# Designing a minibinder against a DUF424 protein

The target, a DUF424 domain-containing protein from Thermoprotei, poses a problem of mixed chemistry. Its binding site is built largely from β-strands, with aromatic and branched hydrophobic side chains lying among polar and charged ones. A binder must cover the greasy patches without stranding polar groups away from water. All structures and outcomes described here were computed, and none was tested experimentally.

Target sequence: MAGKESNLVYVKEFESSGELIVAVCDSDLLGKTISDDKISVYIDPVFYGGRLIDIEEALRLIDRSTIANLFGSKIVTAAMEKGLVHPDSVIEINGVLHAQIIKVF

Starting minibinder, 93 residues: EIVEFLVKVIRKLLDEIDFDEDVSELFELLVKALRERDKELVKEAIKLLEKYERQVEEDSEDRALLRFIKQLIITFGLNDDDNITQFIREDNQ

Folding the sequences together gives this model.
């Protein structure tokens, strides 16, 4: 059962004036502050604390989004494997992977 | 290009927030900081965002939106490498 739970991420969707924004974080990051010597980021439950869903479903939402904000090695690695995130565009904050996807048409 | 898209998104997010006062100064500073890629302007914008965070209710969507804008600025503007922006492969059909 541990493997099934490790395949879940938090996803919250925001729609604003025709833009679909999707915030995704690995399930163990919600409510934590991730910091290194340059950056401090709060994984805000109001922004990330939506539904807990399968990574595959999260990837479909990310693919449909205008903007996706991803925190965590599970979701970021999965997005890279699907070609949604370029490996050169991933940053690491104190061991936590972060990526943002912005679609321009 | 990517900066101009971010500026558009930030404008839209700020429009969602019910401010008691005119926030033109905040928006102009954010735009300048992003367009010039000036880390000192980014730090000033963060301080101004934090001022507005204190003016909205603690558990509100407005505060969460301000924190999201702050995250965009921090990760895009203060990192020595370019912040992560990926163009998803355009429709090839």
């Amino acid at each position: 059962m541990a493997g099934k739970e490790s395949n879940l991420v938090y996803v919250k969707e925001f729609e604003s004036s025709g833009e679909l924004i999707v915030a995704v974080c690995d399930s163990d990051l919600l409510g934590k502050t991730i910091s290194d010597d340059k950056i401090s980021v709060y994984i805000d439950p109001v922004f990330y604390g939506g539904r807990l869903i399968d990574i595959e479903e999260a990837l479909r939402l990310i693919d449909r989004s205008t903007i996706a904000n991803l925190f965590g090695s599970k979701i970021v690695t999965a997005a890279m494997e699907k070609g949604l995130v370029h490996p050169d565009s991933v940053i690491e904050i104190n061991g936590v992977l972060h990526a943002q996807i912005i679609k321009v048409f | 290009e990517i900066v101009e898209f971010l500026v558009k998104v930030i404008r839209k997010l700020l429009d969602e927030i019910d401010f008691d006062e005119d926030v033109s100064e905040l928006f102009e500073l954010l735009v300048k900081a992003l367009r010039e890629r000036d880390k000192e302007l980014v730090k000033e914008a963060i301080k101004l965002l934090e001022k507005y965070e204190r003016q909205v209710e603690e558990d509100s969507e407005d505060r969460a939106l301000l924190r999201f804008i702050k995250q965009l600025i921090i990760t895009f503007g203060l990192n020595d490498d370019d912040n992560i922006t990926q163009f998803i492969r355009e429709d090839n059909q």

The starting design met the target with helices 1 and 4 and served as the first lead. Each mutant carried substitutions in the binder and was compared with the current lead.

## F68M/Q71L

On binder helix 4, F68 rested against target F47 and N69, while Q71 touched target V41 and hydrogen-bonded to target Y48. Replacing them with methionine and leucine was predicted to be damaging, and the starting design was kept.

The mutant could not be placed reliably on the target. Losing the ring, the hydrogen bond or both may have been responsible.

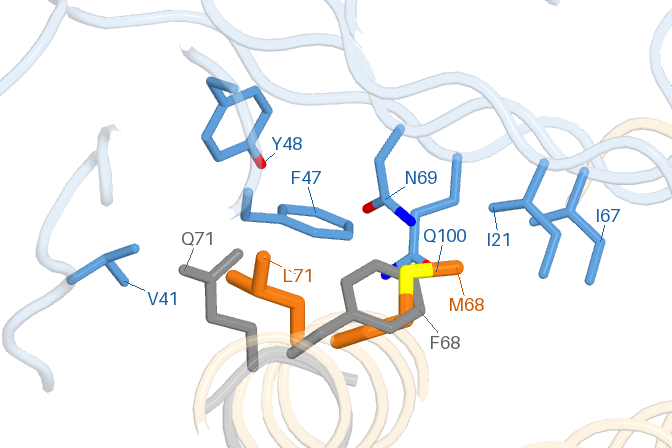
F68M/Q71L near target V41, F47, Y48 and N69, with old side chains in gray, new ones in orange and target residues in blue. Here and below, any dashes link polar atoms that lie close in one sampled model; the text follows the consensus of the predictions, so the two can differ.

## E16K

Binder E16, on helix 1, hydrogen-bonded to target S16. Reversing its charge was expected to reduce affinity, so the glutamate stayed.

No dependable binding arrangement emerged. Lysine cannot accept a hydrogen bond as a carboxylate does, which may have mattered in the starting interface.

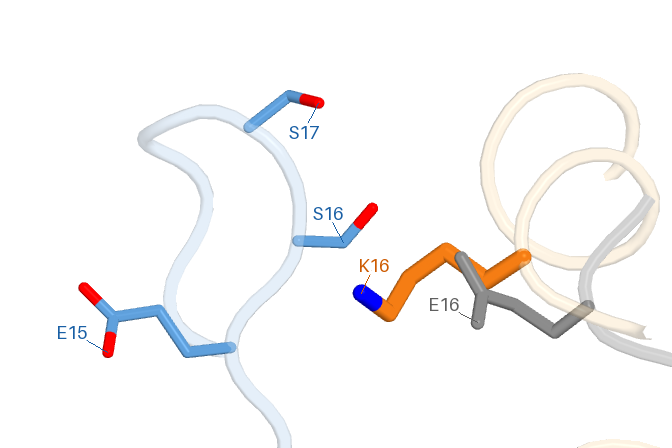
E16K beside target E15, S16 and S17.

## T75V/Q86Y

Binder T75, on helix 4, leaned on target H98, and Q86, in the binder's strand, grazed target H86, Q100 and I102. The pair was predicted to be tolerated, without benefit, and was not adopted.

Valine, similar in shape to threonine, kept the contact with target H98, and the tyrosine settled against target I102. Helix 1 lost contacts with target I67 and S17, perhaps offsetting that gain.

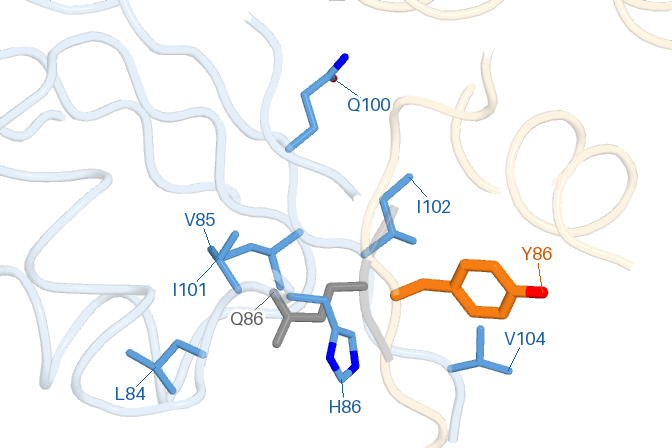
Q86Y with target H86, Q100 and I102.

## A64V/D80I

Binder A64, on helix 4, touched target V46, while the binder's loop residue D80 only brushed target K38. Making both more hydrophobic left predicted affinity about the same, and the current lead stood.

The valine still met target V46, but the isoleucine found no lasting partner. The binder shifted, gaining some contacts and losing others in what was apparently an even exchange.

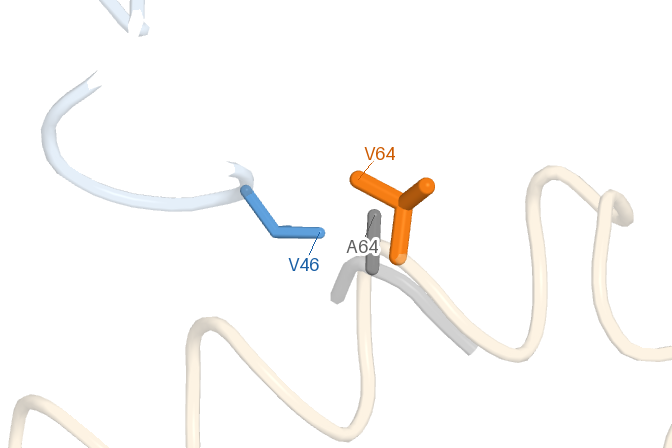
A64V beside target V46, with the old binder overlaid on the new pose.

## F68V

This substitution shrank binder F68, the helix 4 ring lying against target F47 and N69. The mutant was predicted to bind more tightly and became the current lead.

The valine touched target F14 and F47, and the binder moved. Binder V9 reached target E19 and binder R67 reached target V46, although binder Q71 lost its hydrogen bond to target Y48. A compact hydrophobic group probably let the helix settle better against the target's aromatic patch.

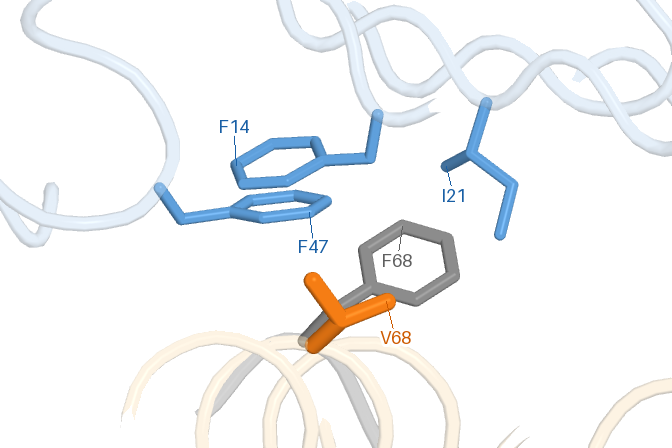
F68V among target F14, I21 and F47, with the old binder overlaid on the new pose.

## F5W/E16A

On binder helix 1, F5 covered target I67, I102 and V104, and E16 now hydrogen-bonded to target S16 and S17. Enlarging the first and truncating the second was predicted to be damaging, and neither was kept.

The tryptophan held only target V104, and the alanine scarcely reached the serines. Poor fit of the larger ring and lost hydrogen bonds were both plausible causes.

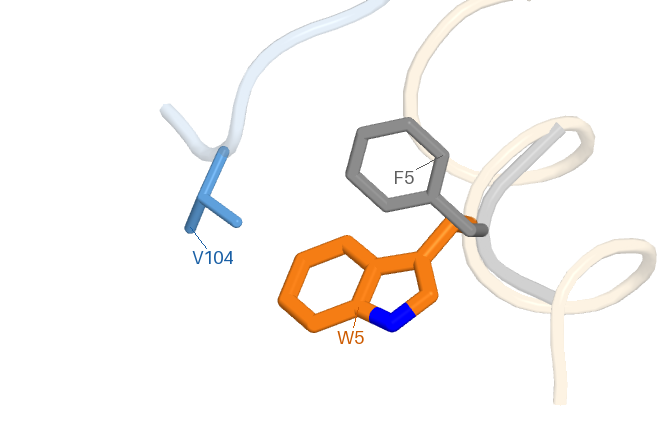
F5W beside target V104, with the old binder overlaid on the new pose.

## F87M

In the binder's strand, F87 lay against target L84, I101 and K103 and made backbone hydrogen bonds with target I102 and V104. Methionine was predicted to be tolerated, but did not displace the current lead.

The new residue had no persistent contact with the target. The contacts did not explain why such a loss cost so little.

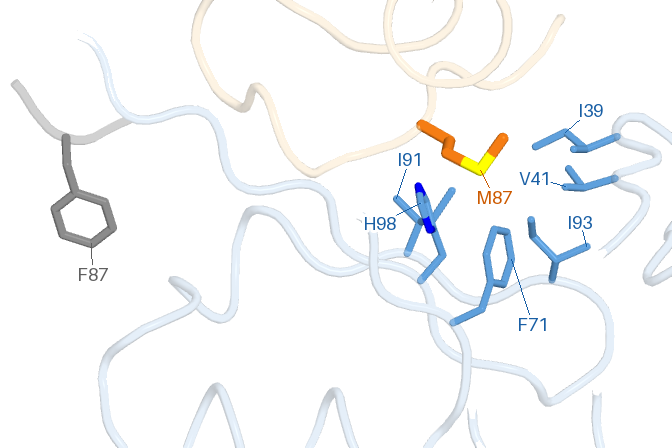
F87M with target I39, F71, I91 and H98, the old binder overlaid on the new pose.

## V9I

Binder V9, on helix 1, touched target E19 and I67. Isoleucine was expected to leave affinity essentially unchanged, so valine was retained.

The longer side chain met the same partners, suggesting that its extra carbon found little more to bury.

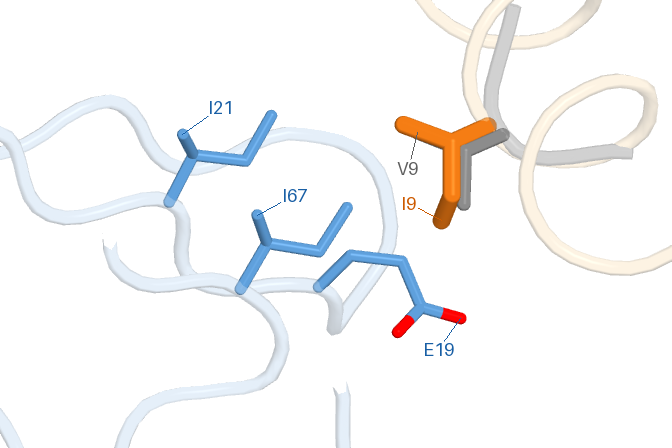
V9I near target E19, I21 and I67.

## R67S/I88T

Binder R67, on helix 4, formed a salt bridge with target D44 and touched target V46. In the binder's strand, I88 skimmed target V104. Small polar residues at both positions were predicted to be advantageous, and both were carried forward.

The serine kept the contact with target V46 without the salt bridge, the threonine stayed marginal, and binder V68 reached target I21. Less bulk may have allowed a closer fit, though neither substitution was tested alone.

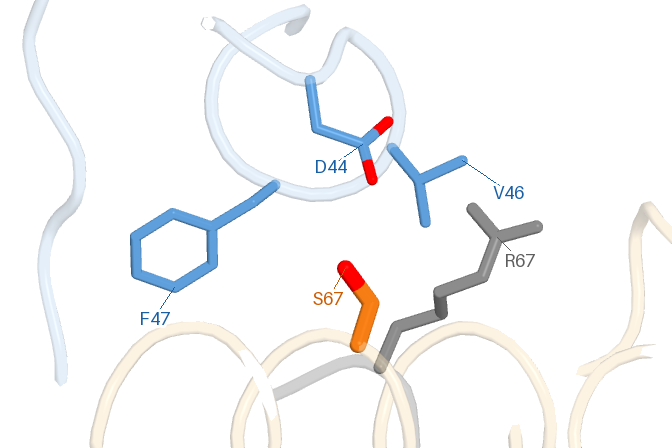
R67S beside target D44, V46 and F47.

## L13V

Binder L13, on helix 1, made only glancing contact with target S16 and I21. Shortening it was predicted to be tolerated, and the current lead was unchanged.

The valine just brushed target S16, and binder V68 lost its contact with target I21. This position seemed to contribute little directly.

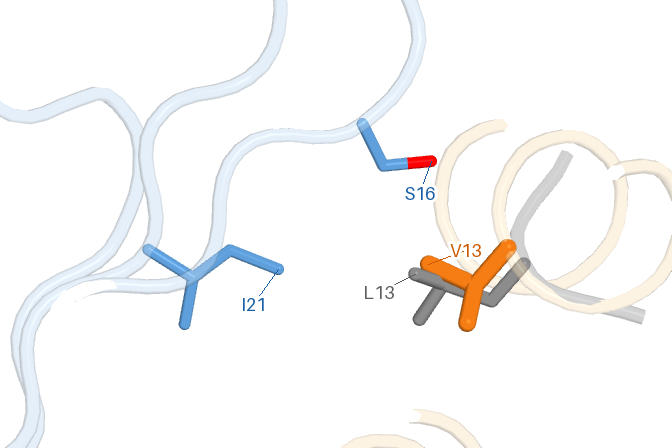
L13V near target S16 and I21.

## T85L/R89E

Binder T85, in a loop, nestled against target V85, H86 and I101. It hydrogen-bonded to target S89 and the backbone of target H86, and its own backbone paired with target Q100 and I102. Binder R89, beyond the strand, touched target F105. The double mutant was predicted to bind more weakly and was set aside.

The leucine touched only target I102, and the glutamate had no stable partner. Losing the threonine's polar network was a likely cause, but the charge reversal could also have contributed.

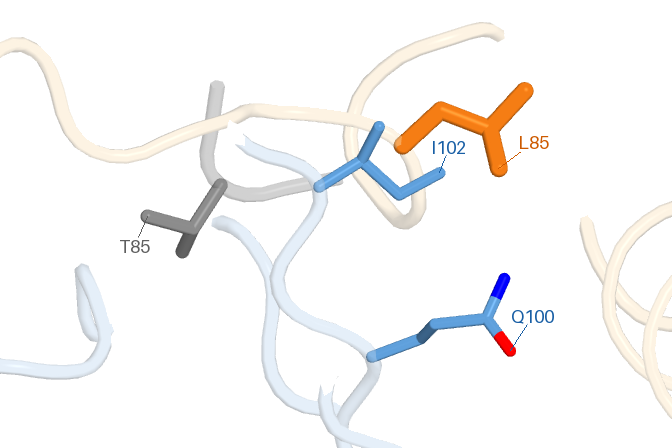
T85L beside target Q100 and I102, with the old binder overlaid on the new pose.

## I84P/E90N

In the loops flanking the binder's strand, I84 touched target I102, whereas E90 had no regular partner. These substitutions were expected to enhance affinity, and the mutant became the current lead.

The proline's backbone hydrogen-bonded to target S89. The asparagine paired its backbone with target V104 and rested on target F105, while binder N83 gained hydrogen bonds to the backbone of target D88 and V90. Together the changes may have aligned this segment better along the target's strand.

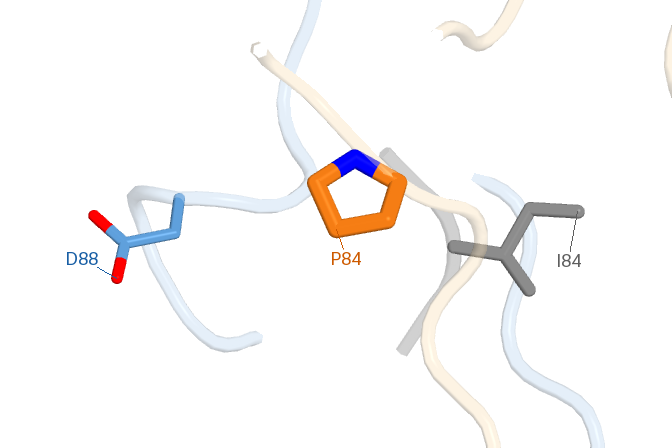
I84P near target D88, with the old binder overlaid on the new pose.

## L13M/N79L

Binder L13 lay at the fringe of target S16 and I21, and the binder's loop residue N79 grazed target S89 and I91. This mutant was predicted to bind much more weakly and was discarded.

The methionine engaged target I21, and the leucine hardly met target I91. Binder N83 lost its hydrogen bond to target D88, and binder Q86 lost contact with target I101. A disturbed loop was possible, but these modest changes did not account for so large a penalty.

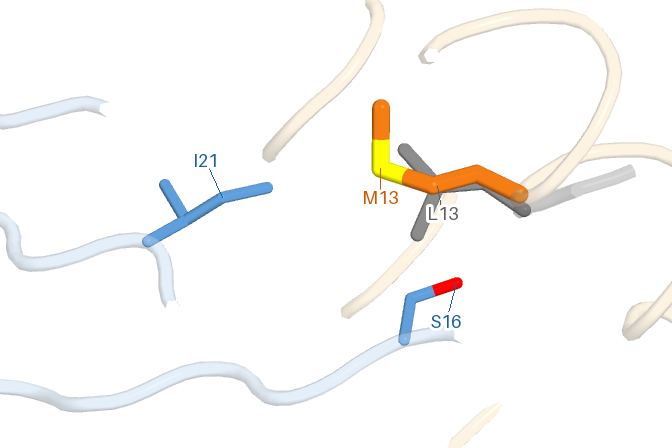
L13M beside target S16 and I21.

## E61F/D91G

Neither binder E61, on helix 4, nor binder D91, near the C-terminus, made sustained contact with the target. Replacing both acids was predicted to be advantageous, and both substitutions joined the current lead.

The phenylalanine lay across target F14, E15, S16, E19 and I21, while the glycine remained unengaged. The binder shifted, its F5 leaving target I67, I102 and V104 and its E16 approaching the like-charged target E19. Burial of the new ring plausibly outweighed these costs, although a contribution from the glycine could not be excluded.

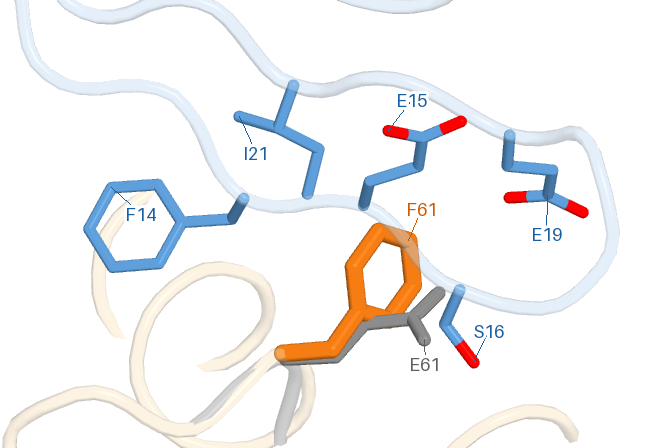
E61F among target F14, E15, S16, E19 and I21, with the old binder overlaid on the new pose.

## S60D/F61M

Binder S60, in the loop before helix 4, lightly touched target F14, and binder F61 covered the patch around target F14 and I21. The pair was expected to reduce affinity and was not kept.

The aspartate lay against target F14, and the methionine retained all the ring's partners except target E15. A flexible chain may cover this surface less well than a flat ring, or a carboxylate may be unwelcome beside it.

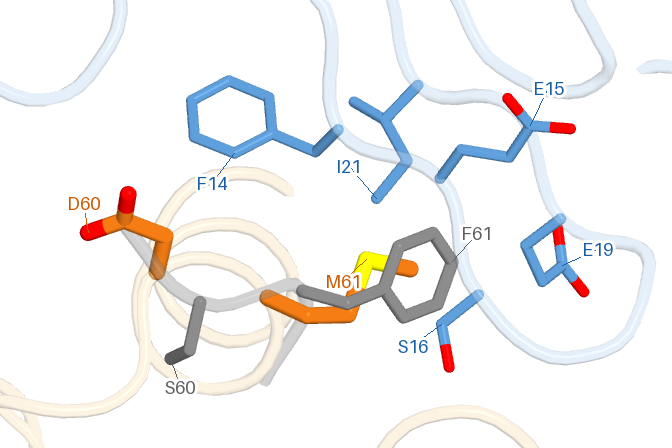
S60D/F61M with target F14, E15, S16, E19 and I21.

## E16L/L78H

Binder E16 sat close to the negative charge of target E19, and binder L78, on helix 4, skimmed target K38 and I39. The substitutions were predicted to be tolerated, leaving the current lead in place.

The leucine touched target E19 without the repulsion. The histidine hydrogen-bonded to target D36 and contacted target K38, I39 and I93. Why these apparent gains brought no advantage was unclear.

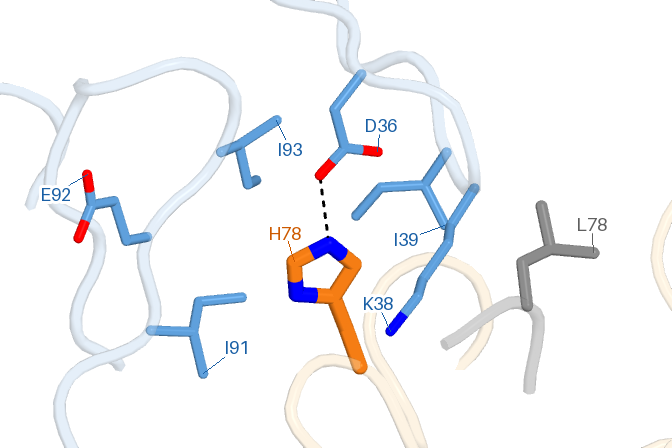
L78H near target D36, K38, I39 and I93, with the old binder overlaid on the new pose.

## The final design

The best design combined E61F/R67S/F68V/I84P/I88T/E90N/D91G and was predicted to bind far more tightly than the start, with a confidently modelled interface.

Final sequence: EIVEFLVKVIRKLLDEIDFDEDVSELFELLVKALRERDKELVKEAIKLLEKYERQVEEDSFDRALLSVIKQLIITFGLNDDDNPTQFTRNGNQ

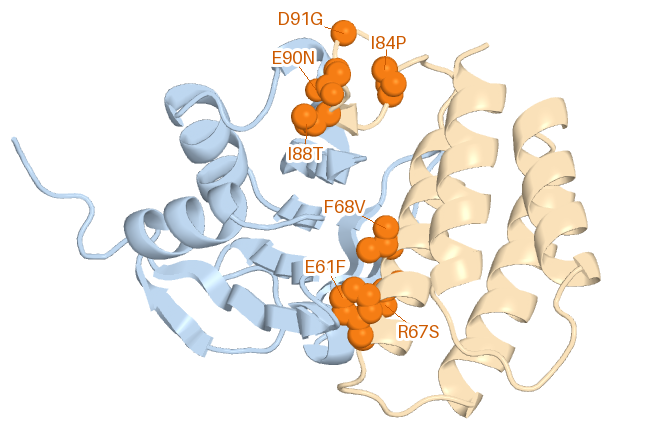
The final complex, with the target in pale blue, the binder in pale orange and side chains that differ from the start as orange spheres.

## What this target wants from a binder

The predictions favored helix 4 as the main contact surface, with an aromatic ring at binder position 61 over target F14 and I21, followed by small residues at 64 and 67 and a compact hydrophobic one at 68. Of the retained substitutions, only F68V was tested alone. Polar groups completed this face: binder Q71 hydrogen-bonded to target Y48, N69 and H98, and binder T75 to target Q100. Binder D59, R63 and D80 formed salt bridges with target K12, D44 and K38, respectively.

The other anchor was a strand, in which binder Q86 and T88 paired their backbones with target Q100, I102 and V104. Here the predictions favored proline at binder position 84, threonine at 85 and asparagine at 90, while 86 and 87 accepted other side chains in earlier leads.

The predictions disfavored mutants that put leucine in place of polar binder residues 71, 79 or 85, or methionine in place of the ring at 61, although each carried a second substitution. E16K and F5W/E16A were also unfavorable in the leads where they were tried. Added contacts alone were an unreliable guide to predicted affinity.